# Reading the interface of a minibinder for a polyketide cyclase/dehydrase

The target is a polyketide cyclase/dehydrase from Halodesulfurarchaeum, or possibly one domain of it, and the starting design is an 85-residue helical minibinder.

Target: MTARVEREFTVSASPEAVWEFISDPGNRARAISVVDRFETKGETTTWFIELPIPMVRKTFRVRTRTVELTPPEYVRFEGNSSVFDVLGEHRIVPGEEETTIVNTFTVDGHAPGVESFFKRNLDGEIRNLETALKSHLEE

Starting design: DEYARQIISSALNGPDGKISAPEMIIIYRYYKKNGMNSEEAEDRVLIQFVFINADDDDDDDDDDEENIAETRAEAEELRRYIRSQ

Computed backbone of the complex, before any changes:
């Protein structure tokens, strides 16, 4: 079962400034509200997440890696866990006064209910990324 | 939410950290009794069941695929039972 969410937002910054933030797996991990911490070993960045599931306080590992990197416009990464797999994409589209970031997350749930859960929650995580990027750019 | 929280907490602190389908059915009925509609209650107990029972294996454990398949099958059976009510 697969859930796909695509959302875009704009920032008043150059594509290069956006790329410098977005291309860093650490910045992406810190922007995701459910990621408690992350560790990088070689080309793998492991997220330790606690999902907002009512009354369930449990940490999960998601092993992520970059599968395509086209500076300064595109990154694709994949993540694998015991309950779901994710494919994440960020595309940076230059404009005259603003830069558009197109964010796509495709989640393959390993059991019933997982895809519906992510459909409800992924939009908020993309807004968290927008907030984190905009806060970074205001520094 | 206190009752469901107690059952879930006990399962997470139990010997295998897992919850049974009968326990989730009790929680499902509790949600329904407290006003949650059937679709919402089903969705909640399924996701709680899956994530409680998911095995977060260490790097050296290669049983992940079997555990995933087992959890999937149990969750599908729970869903069928709920919908047969």
């Amino acid at each position: 079962m697969t859930a796909r969410v695509e959302r875009e937002f704009t920032v008043s910054a150059s594509p290069e400034a956006v790329w410098e933030f977005i291309s860093d797996p650490g910045n992406r991990a810190r922007a995701i509200s459910v990621v408690d911490r992350f560790e990088t070993k070689g080309e793998t960045t492991t997220w330790f997440i606690e999902l907002p599931i009512p009354m369930v306080r449990k940490t999960f590992r998601v092993r992520t890696r970059t599968v395509e990197l086209t500076p300064p416009e595109y990154v694709r990464f994949e993540g694998n866990s015991s309950v779901f797999d994710v494919l994440g994409e960020h595309r940076i589209v230059p404009g005259e006064e603003e830069t558009t970031i197109v964010n796509t997350f495709t989640v393959d749930g390993h059991a019933p209910g997982v895809e519906s859960f992510f459909k409800r929650n992924l939009d908020g995580e993309i807004r968290n990324l927008e907030t984190a990027l905009k806060s970074h750019l205001e520094e | 939410d206190e009752y469901a929280r107690q059952i879930i907490s006990s399962a997470l602190n139990g010997p295998d950290g897992k919850i049974s389908a009968p326990e989730m059915i009790i929680i499902y009925r509790y949600y329904k009794k407290n006003g949650m509609n059937s679709e919402e209650a089903e969705d909640r107990v399924l996701i709680q069941f899956v994530f409680i029972n998911a095995d977060d294996d260490d790097d050296d454990d290669d049983d992940d695929e079997e555990n995933i398949a087992e959890t999937r099958a149990e969750a599908e059976e729970l869903r069928r039972y709920i919908r047969s009510q």

All structures and effects described here come from a model, and none has been checked by experiment.

The binder's helix 3 lies against a largely hydrophobic target surface that includes Leu51, Ile53, Phe60, Val83 and Phe117. Helix 1 covers the target's Met55, and helix 4 rests on its loop from His110 to Pro112. Between helices 3 and 4, an aspartate-rich loop passes the target's Arg61 and Arg63.

Each design adds mutations to the template, meaning the best binder so far, and is compared with it.

## Helix 3 and its surroundings

The binder's Arg44, in helix 3, lies against the target's Pro54. What does R44F do?

Prediction: It is expected to hurt binding severely. The model finds no reliable placement for the binder, so new contacts cannot be read. A rigid ring may be a poor substitute for arginine's flexible, charged chain.

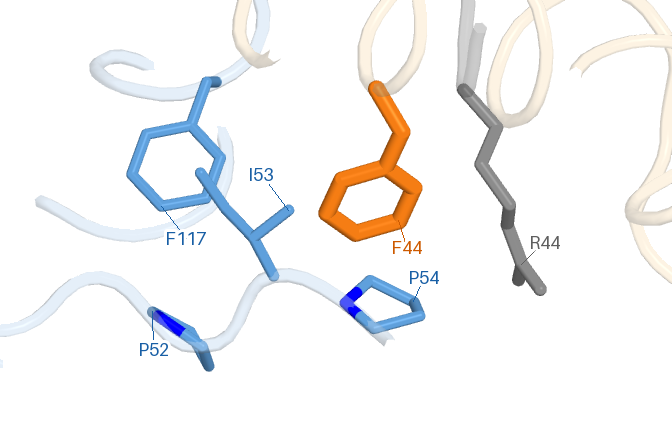
R44F near the target's Pro52, Ile53, Pro54 and Phe117, with the old side chain gray, the new one orange and target residues blue. These views use one predicted model apiece and draw its polar contacts as dashes; the text goes by what most predictions agree on, which may be fewer bonds.

Ile47 of helix 3 nestles among the target's Ile53, Gly113, Val114 and Phe117, while the binder's Asp59 forms a salt bridge with the target's Arg63. How does I47D with D59F fare?

Prediction: This design is far less likely to bind, by the model, and its position is uncertain. Burying a charge among hydrophobic groups is probably costly, but the salt bridge is removed too, and the effects cannot be separated.

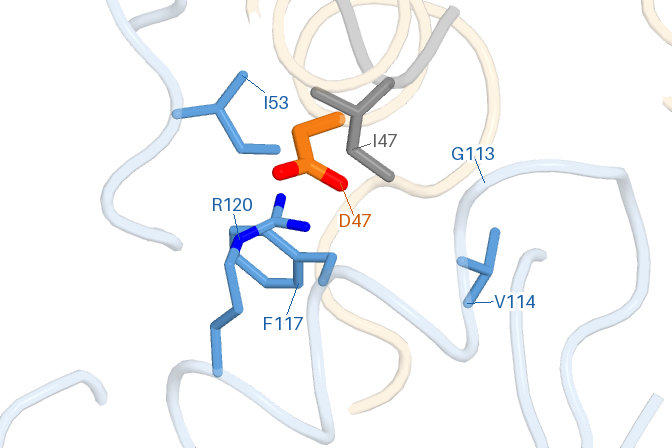
I47D, laid onto the template's pose, beside the target's Ile53, Gly113, Val114, Phe117 and Arg120.

The binder's Asp1 touches the target's Met55, and Ala54, just past helix 3, makes a backbone hydrogen bond to the target's Lys58. What follows from D1L and A54E?

Prediction: The pair is predicted to diminish binding greatly, leaving no dependable pose. Glutamate might crowd the backbone's close approach to the target, though either mutation could be responsible.

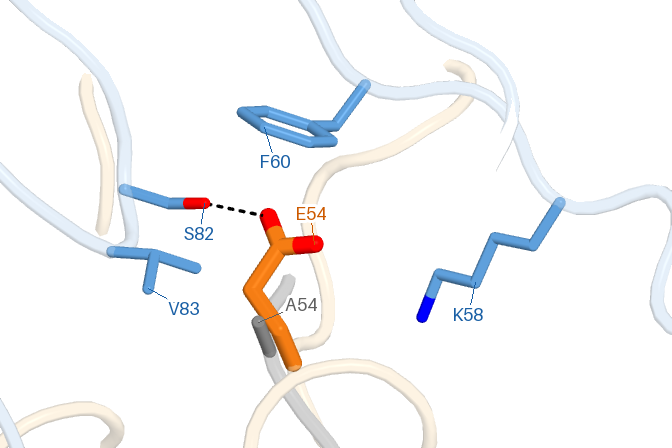
A54E with the target's Lys58, Phe60, Ser82 and Val83.

Ile52, at the end of helix 3, contacts the target's Val56 and hydrogen-bonds through its backbone to the target's Lys58. What about I52W?

Prediction: Binding is expected to suffer badly, and the model cannot settle on a complex. Tryptophan is probably too bulky for this spot. The starting design remains the template.

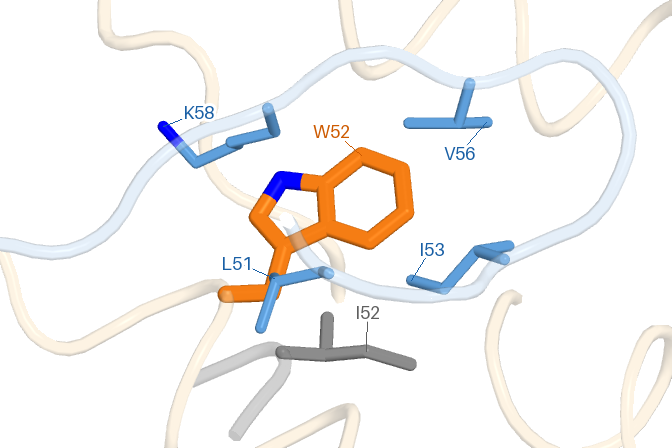
I52W among the target's Leu51, Ile53, Val56 and Lys58.

## The acidic loop and its flanking helices

Asp57, in the binder's acidic loop, only grazes the target's Arg63. What happens with D57G?

Prediction: The mutation is predicted to boost binding greatly, and this design becomes the template. Gly57 makes a backbone hydrogen bond to that arginine. The binder's Asp56 trades its earlier contacts with the target's Arg61 for a backbone-to-backbone hydrogen bond, and Asp1 leaves the target's Met55. Glycine may let the loop bend more comfortably while easing repulsion among its aspartates.

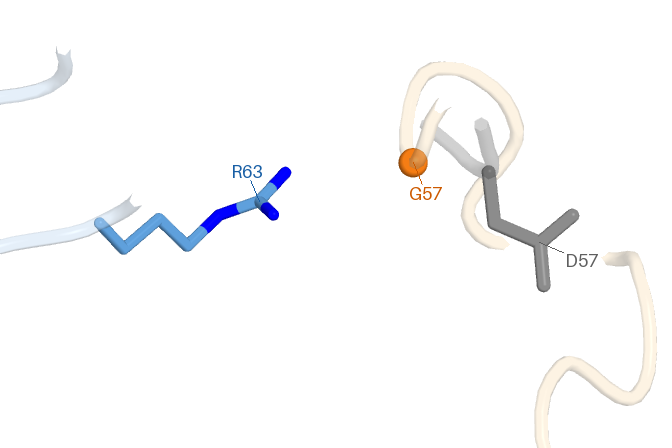
D57G beside the target's Arg63.

In helix 4, Asp64 has no lasting target contact, and Ile68 leans on the target's His110. How do D64V and I68M change things?

Prediction: Together they are expected to help, and both join D57G in the template. Met68 reaches the target's Val83 as well as His110, Val64 brushes its Ser82, and the binder's Leu46 now meets its Pro112. The loop rearranges, restoring Asp56's earlier contacts and giving up Gly57's hydrogen bond, so that bond appears dispensable. Broader hydrophobic contact could explain the gain, but neither mutation can be credited alone.

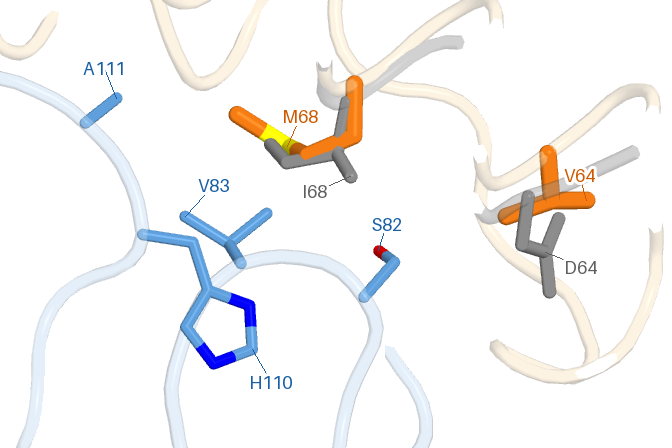
I68M and D64V with the target's Ser82, Val83, His110 and Ala111.

Asn53 closes helix 3 and makes only glancing contact with the target's Lys58. What is the effect of N53T?

Prediction: The model makes this design less likely to bind. Threonine touches the lysine just as lightly, so contacts do not explain the loss. Its branched side chain may suit the turn out of the helix less well.

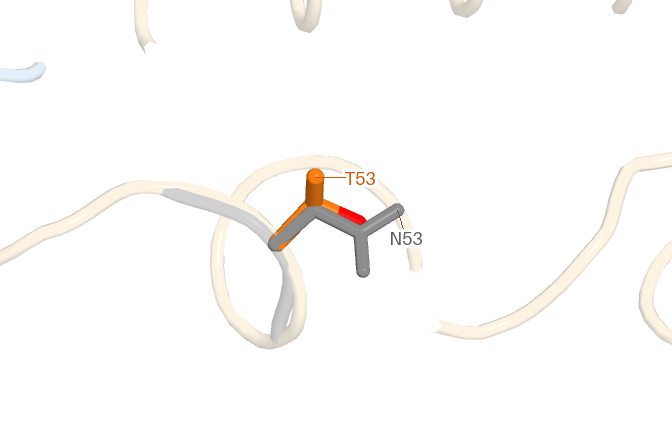
N53T, with no target residue near enough to be drawn.

Leu12 of helix 1 skims the target's Met55, and the binder's Asp55 makes a backbone hydrogen bond to the target's Ser82. Where do L12Q and D55I lead?

Prediction: Expected binding is about the same, and the template stands. Gln12 gains a hydrogen bond to the methionine's backbone, while Ile55 keeps the bond to the serine, which needs no particular side chain. An added hydrogen bond may simply replace one made with water.

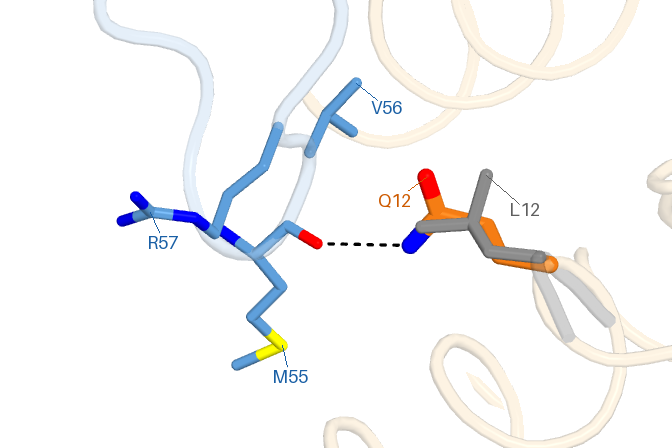
L12Q near the target's Met55, Val56 and Arg57.

In the current template, the binder's Asp59 sits near a like charge, the target's Asp85. What does D59E bring?

Prediction: No real change in binding is expected, so it is not kept. Glu59 forms a salt bridge with the target's Arg63 and rests against its Asn80. Such an exposed pairing may be worth little in a flexible loop already rich in acids.

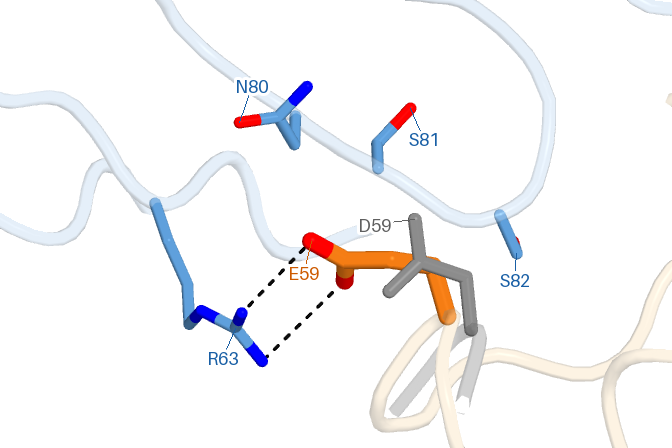
D59E with the target's Arg63, Asn80, Ser81 and Ser82.

## The faces of the helices

The binder's Ile47 contacts the target's Ile53, Val114 and Phe117. Arg72, in helix 4, hydrogen-bonds to the backbone of the target's His110 and lies against its Ala111. How does I47Q with R72A turn out?

Prediction: A large drop in binding is predicted, with no trustworthy pose. Glutamine brings a polar group to a hydrophobic patch, and alanine cannot make arginine's hydrogen bond. Either or both could matter.

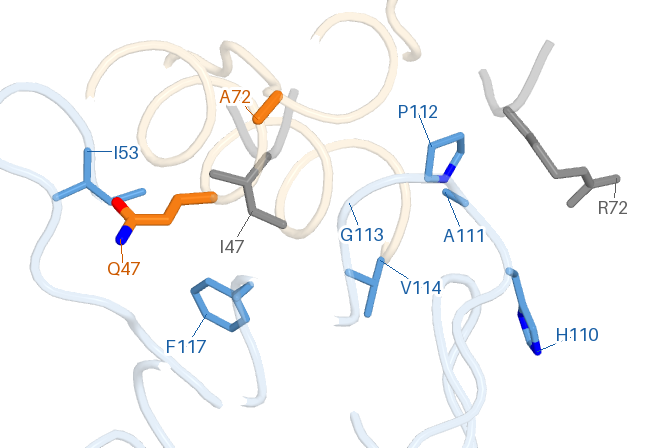
I47Q and R72A with the target's Ile53, His110, Ala111, Pro112, Gly113, Val114 and Phe117.

Ile8 is part of helix 1's cover over the target's Met55. What comes of I8F?

Prediction: It is expected to hurt. The ring moves onto the target's Ile53 and Pro54, and the binder's Ile47 and Arg44 lose their respective contacts with those residues. Ala4 also parts from the target's Met55. New contacts appear at the binder's Leu12, Gln48 and Val50, but the larger side chain seems to displace a better arrangement.

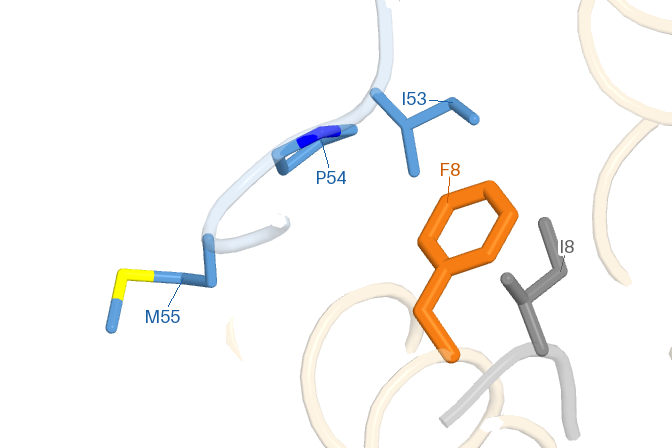
I8F against the target's Ile53, Pro54 and Met55.

Ser10, also in helix 1, has no consistent contact with the target. What does S10K do?

Prediction: The design is about as likely to bind as the template, by the model, and is set aside. Lysine makes no steady contact either, which probably explains the indifference.

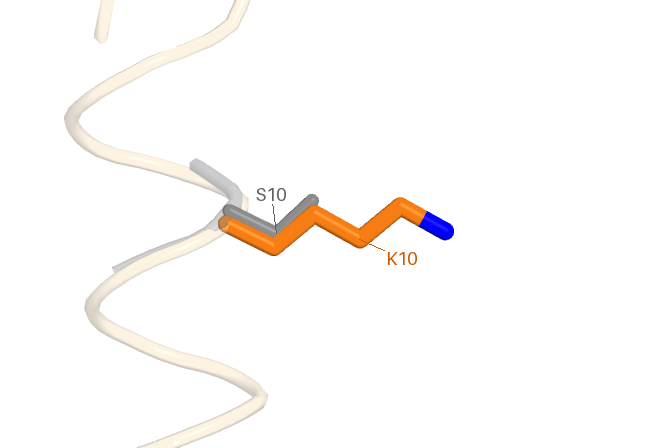
S10K, with no target residue within drawing range.

The binder's Ile47 sits on the target's Ile53, Val114 and Phe117, and its Asp59 lies near the target's Asp85. What if I47V is paired with D59E?

Prediction: The combination is predicted to diminish binding. Val47 keeps the target's Phe117 but exchanges Ile53 and Val114 for Pro52 and Gly113. Glu59 touches the target's Ser81 and stays near its Asp85. Contacts shift elsewhere too, with the binder's Arg44 and Gln48 releasing the target's Pro54. Since D59E alone was neutral, the likelier cause is that valine underfills the site.

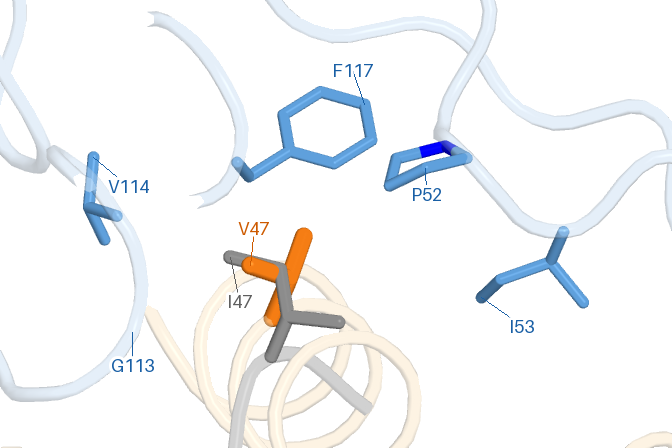
I47V with the target's Pro52, Ile53, Gly113, Val114 and Phe117.

## The edges of the interface

Asp43, in helix 3, forms a salt bridge with the target's Arg120. How does D43N fare?

Prediction: Modelled binding holds steady, and the template is unchanged. Asn43 only lightly touches the target's Ser116 and Arg120, suggesting that the salt bridge contributes little.

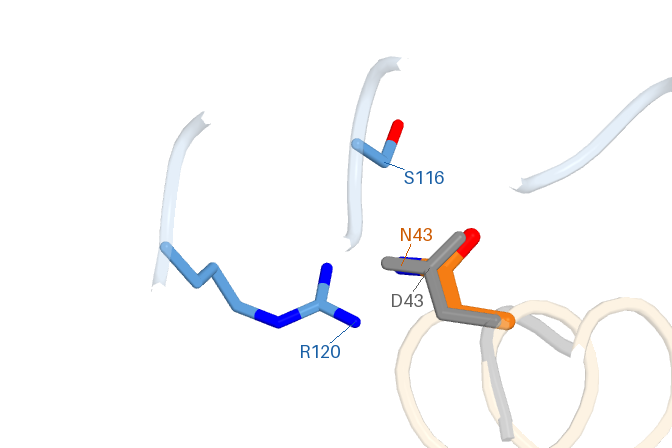
D43N beside the target's Ser116 and Arg120.

The binder's Ile52 meets the target's Val56 and bonds to its Lys58, while the binder's Asp59 neighbours the target's Asp85. What results from I52V with D59E?

Prediction: This design is much less likely to bind, by the model. Val52 loses both contacts and merely grazes the target's Ile53. The binder's Ala4, Arg44 and Ile47 also lose contacts along the target's Ile53 to Met55 stretch. Glu59 pairs with the target's Arg63 but remains near its Asp85. The salt bridge apparently cannot offset the loosened packing.

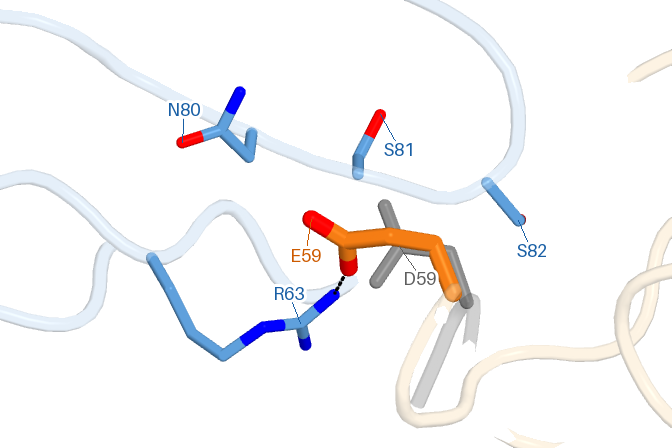
D59E near the target's Arg63, Asn80, Ser81 and Ser82.

With the binder's Asp43 paired to the target's Arg120, and its Ile52 against the target's Val56 and Lys58, what happens when I52V accompanies D43N?

Prediction: Binding is expected to stay roughly level, and neither mutation is kept. Asn43 again just brushes the target's Ser116 and Arg120, while Val52 preserves both of isoleucine's contacts. Valine can therefore serve here, and the previous loss seems to belong to the combination with D59E, for reasons the contacts leave unclear.

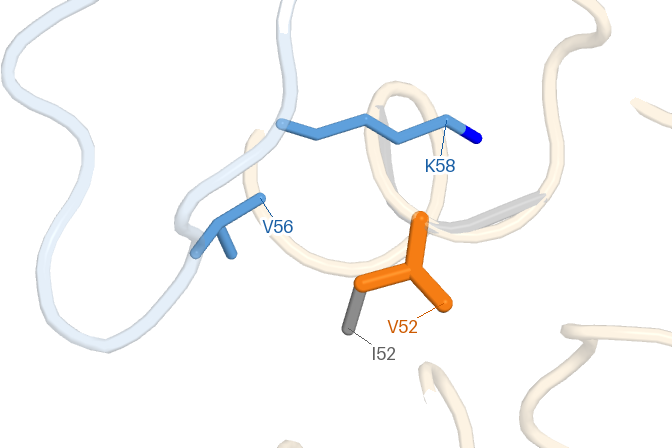
I52V with the target's Val56 and Lys58.

Ala4 of helix 1 rests on the target's Met55. What does A4M change?

Prediction: Binding is predicted to be essentially unaffected, and the template stands. Met4 touches the same residue, so its extra length probably finds little more to cover.

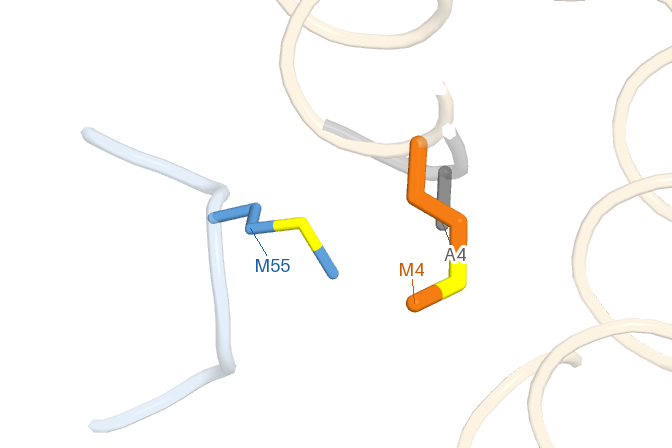
A4M beside the target's Met55.

## What this target wants

The best design carries D57G, D64V and I68M. It has a confidently modelled interface and is predicted to bind far better than the start.

Final design: DEYARQIISSALNGPDGKISAPEMIIIYRYYKKNGMNSEEAEDRVLIQFVFINADDGDDDDDDVEENMAETRAEAEELRRYIRSQ

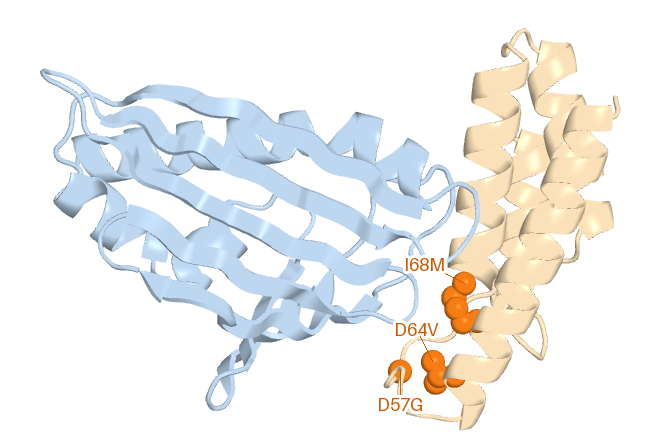
The final complex, with the target pale blue, the binder pale orange and side chains that differ from the start as orange spheres.

The predictions favor a snug hydrophobic core on helix 3. Keep isoleucine at binder position 47, against the target's Ile53, Val114 and Phe117, and isoleucine at 52, against its Val56; valine at 52 passes in only one of the two pairings tried. The binder's Phe51 contacts the target's Leu51, Ile53, Phe60 and Val83 and looks central, although it was never varied.

Around that core, they favor the binder's Ile8 on the target's Met55, its Arg44 on Pro54, and backbone hydrogen bonds to the target's Lys58 and Ser82. The acidic loop does best with Gly57, following the original Asn53. Helix 4 benefits from Val64 and Met68 together, with Arg72 retained against the target's His110 backbone.

Avoid aromatic side chains at binder positions 8, 44 and 52, and be wary of smaller or polar ones at 47. Extra hydrogen bonds and salt bridges at the rim bring little predicted gain by themselves, so preserve the fit of the core first.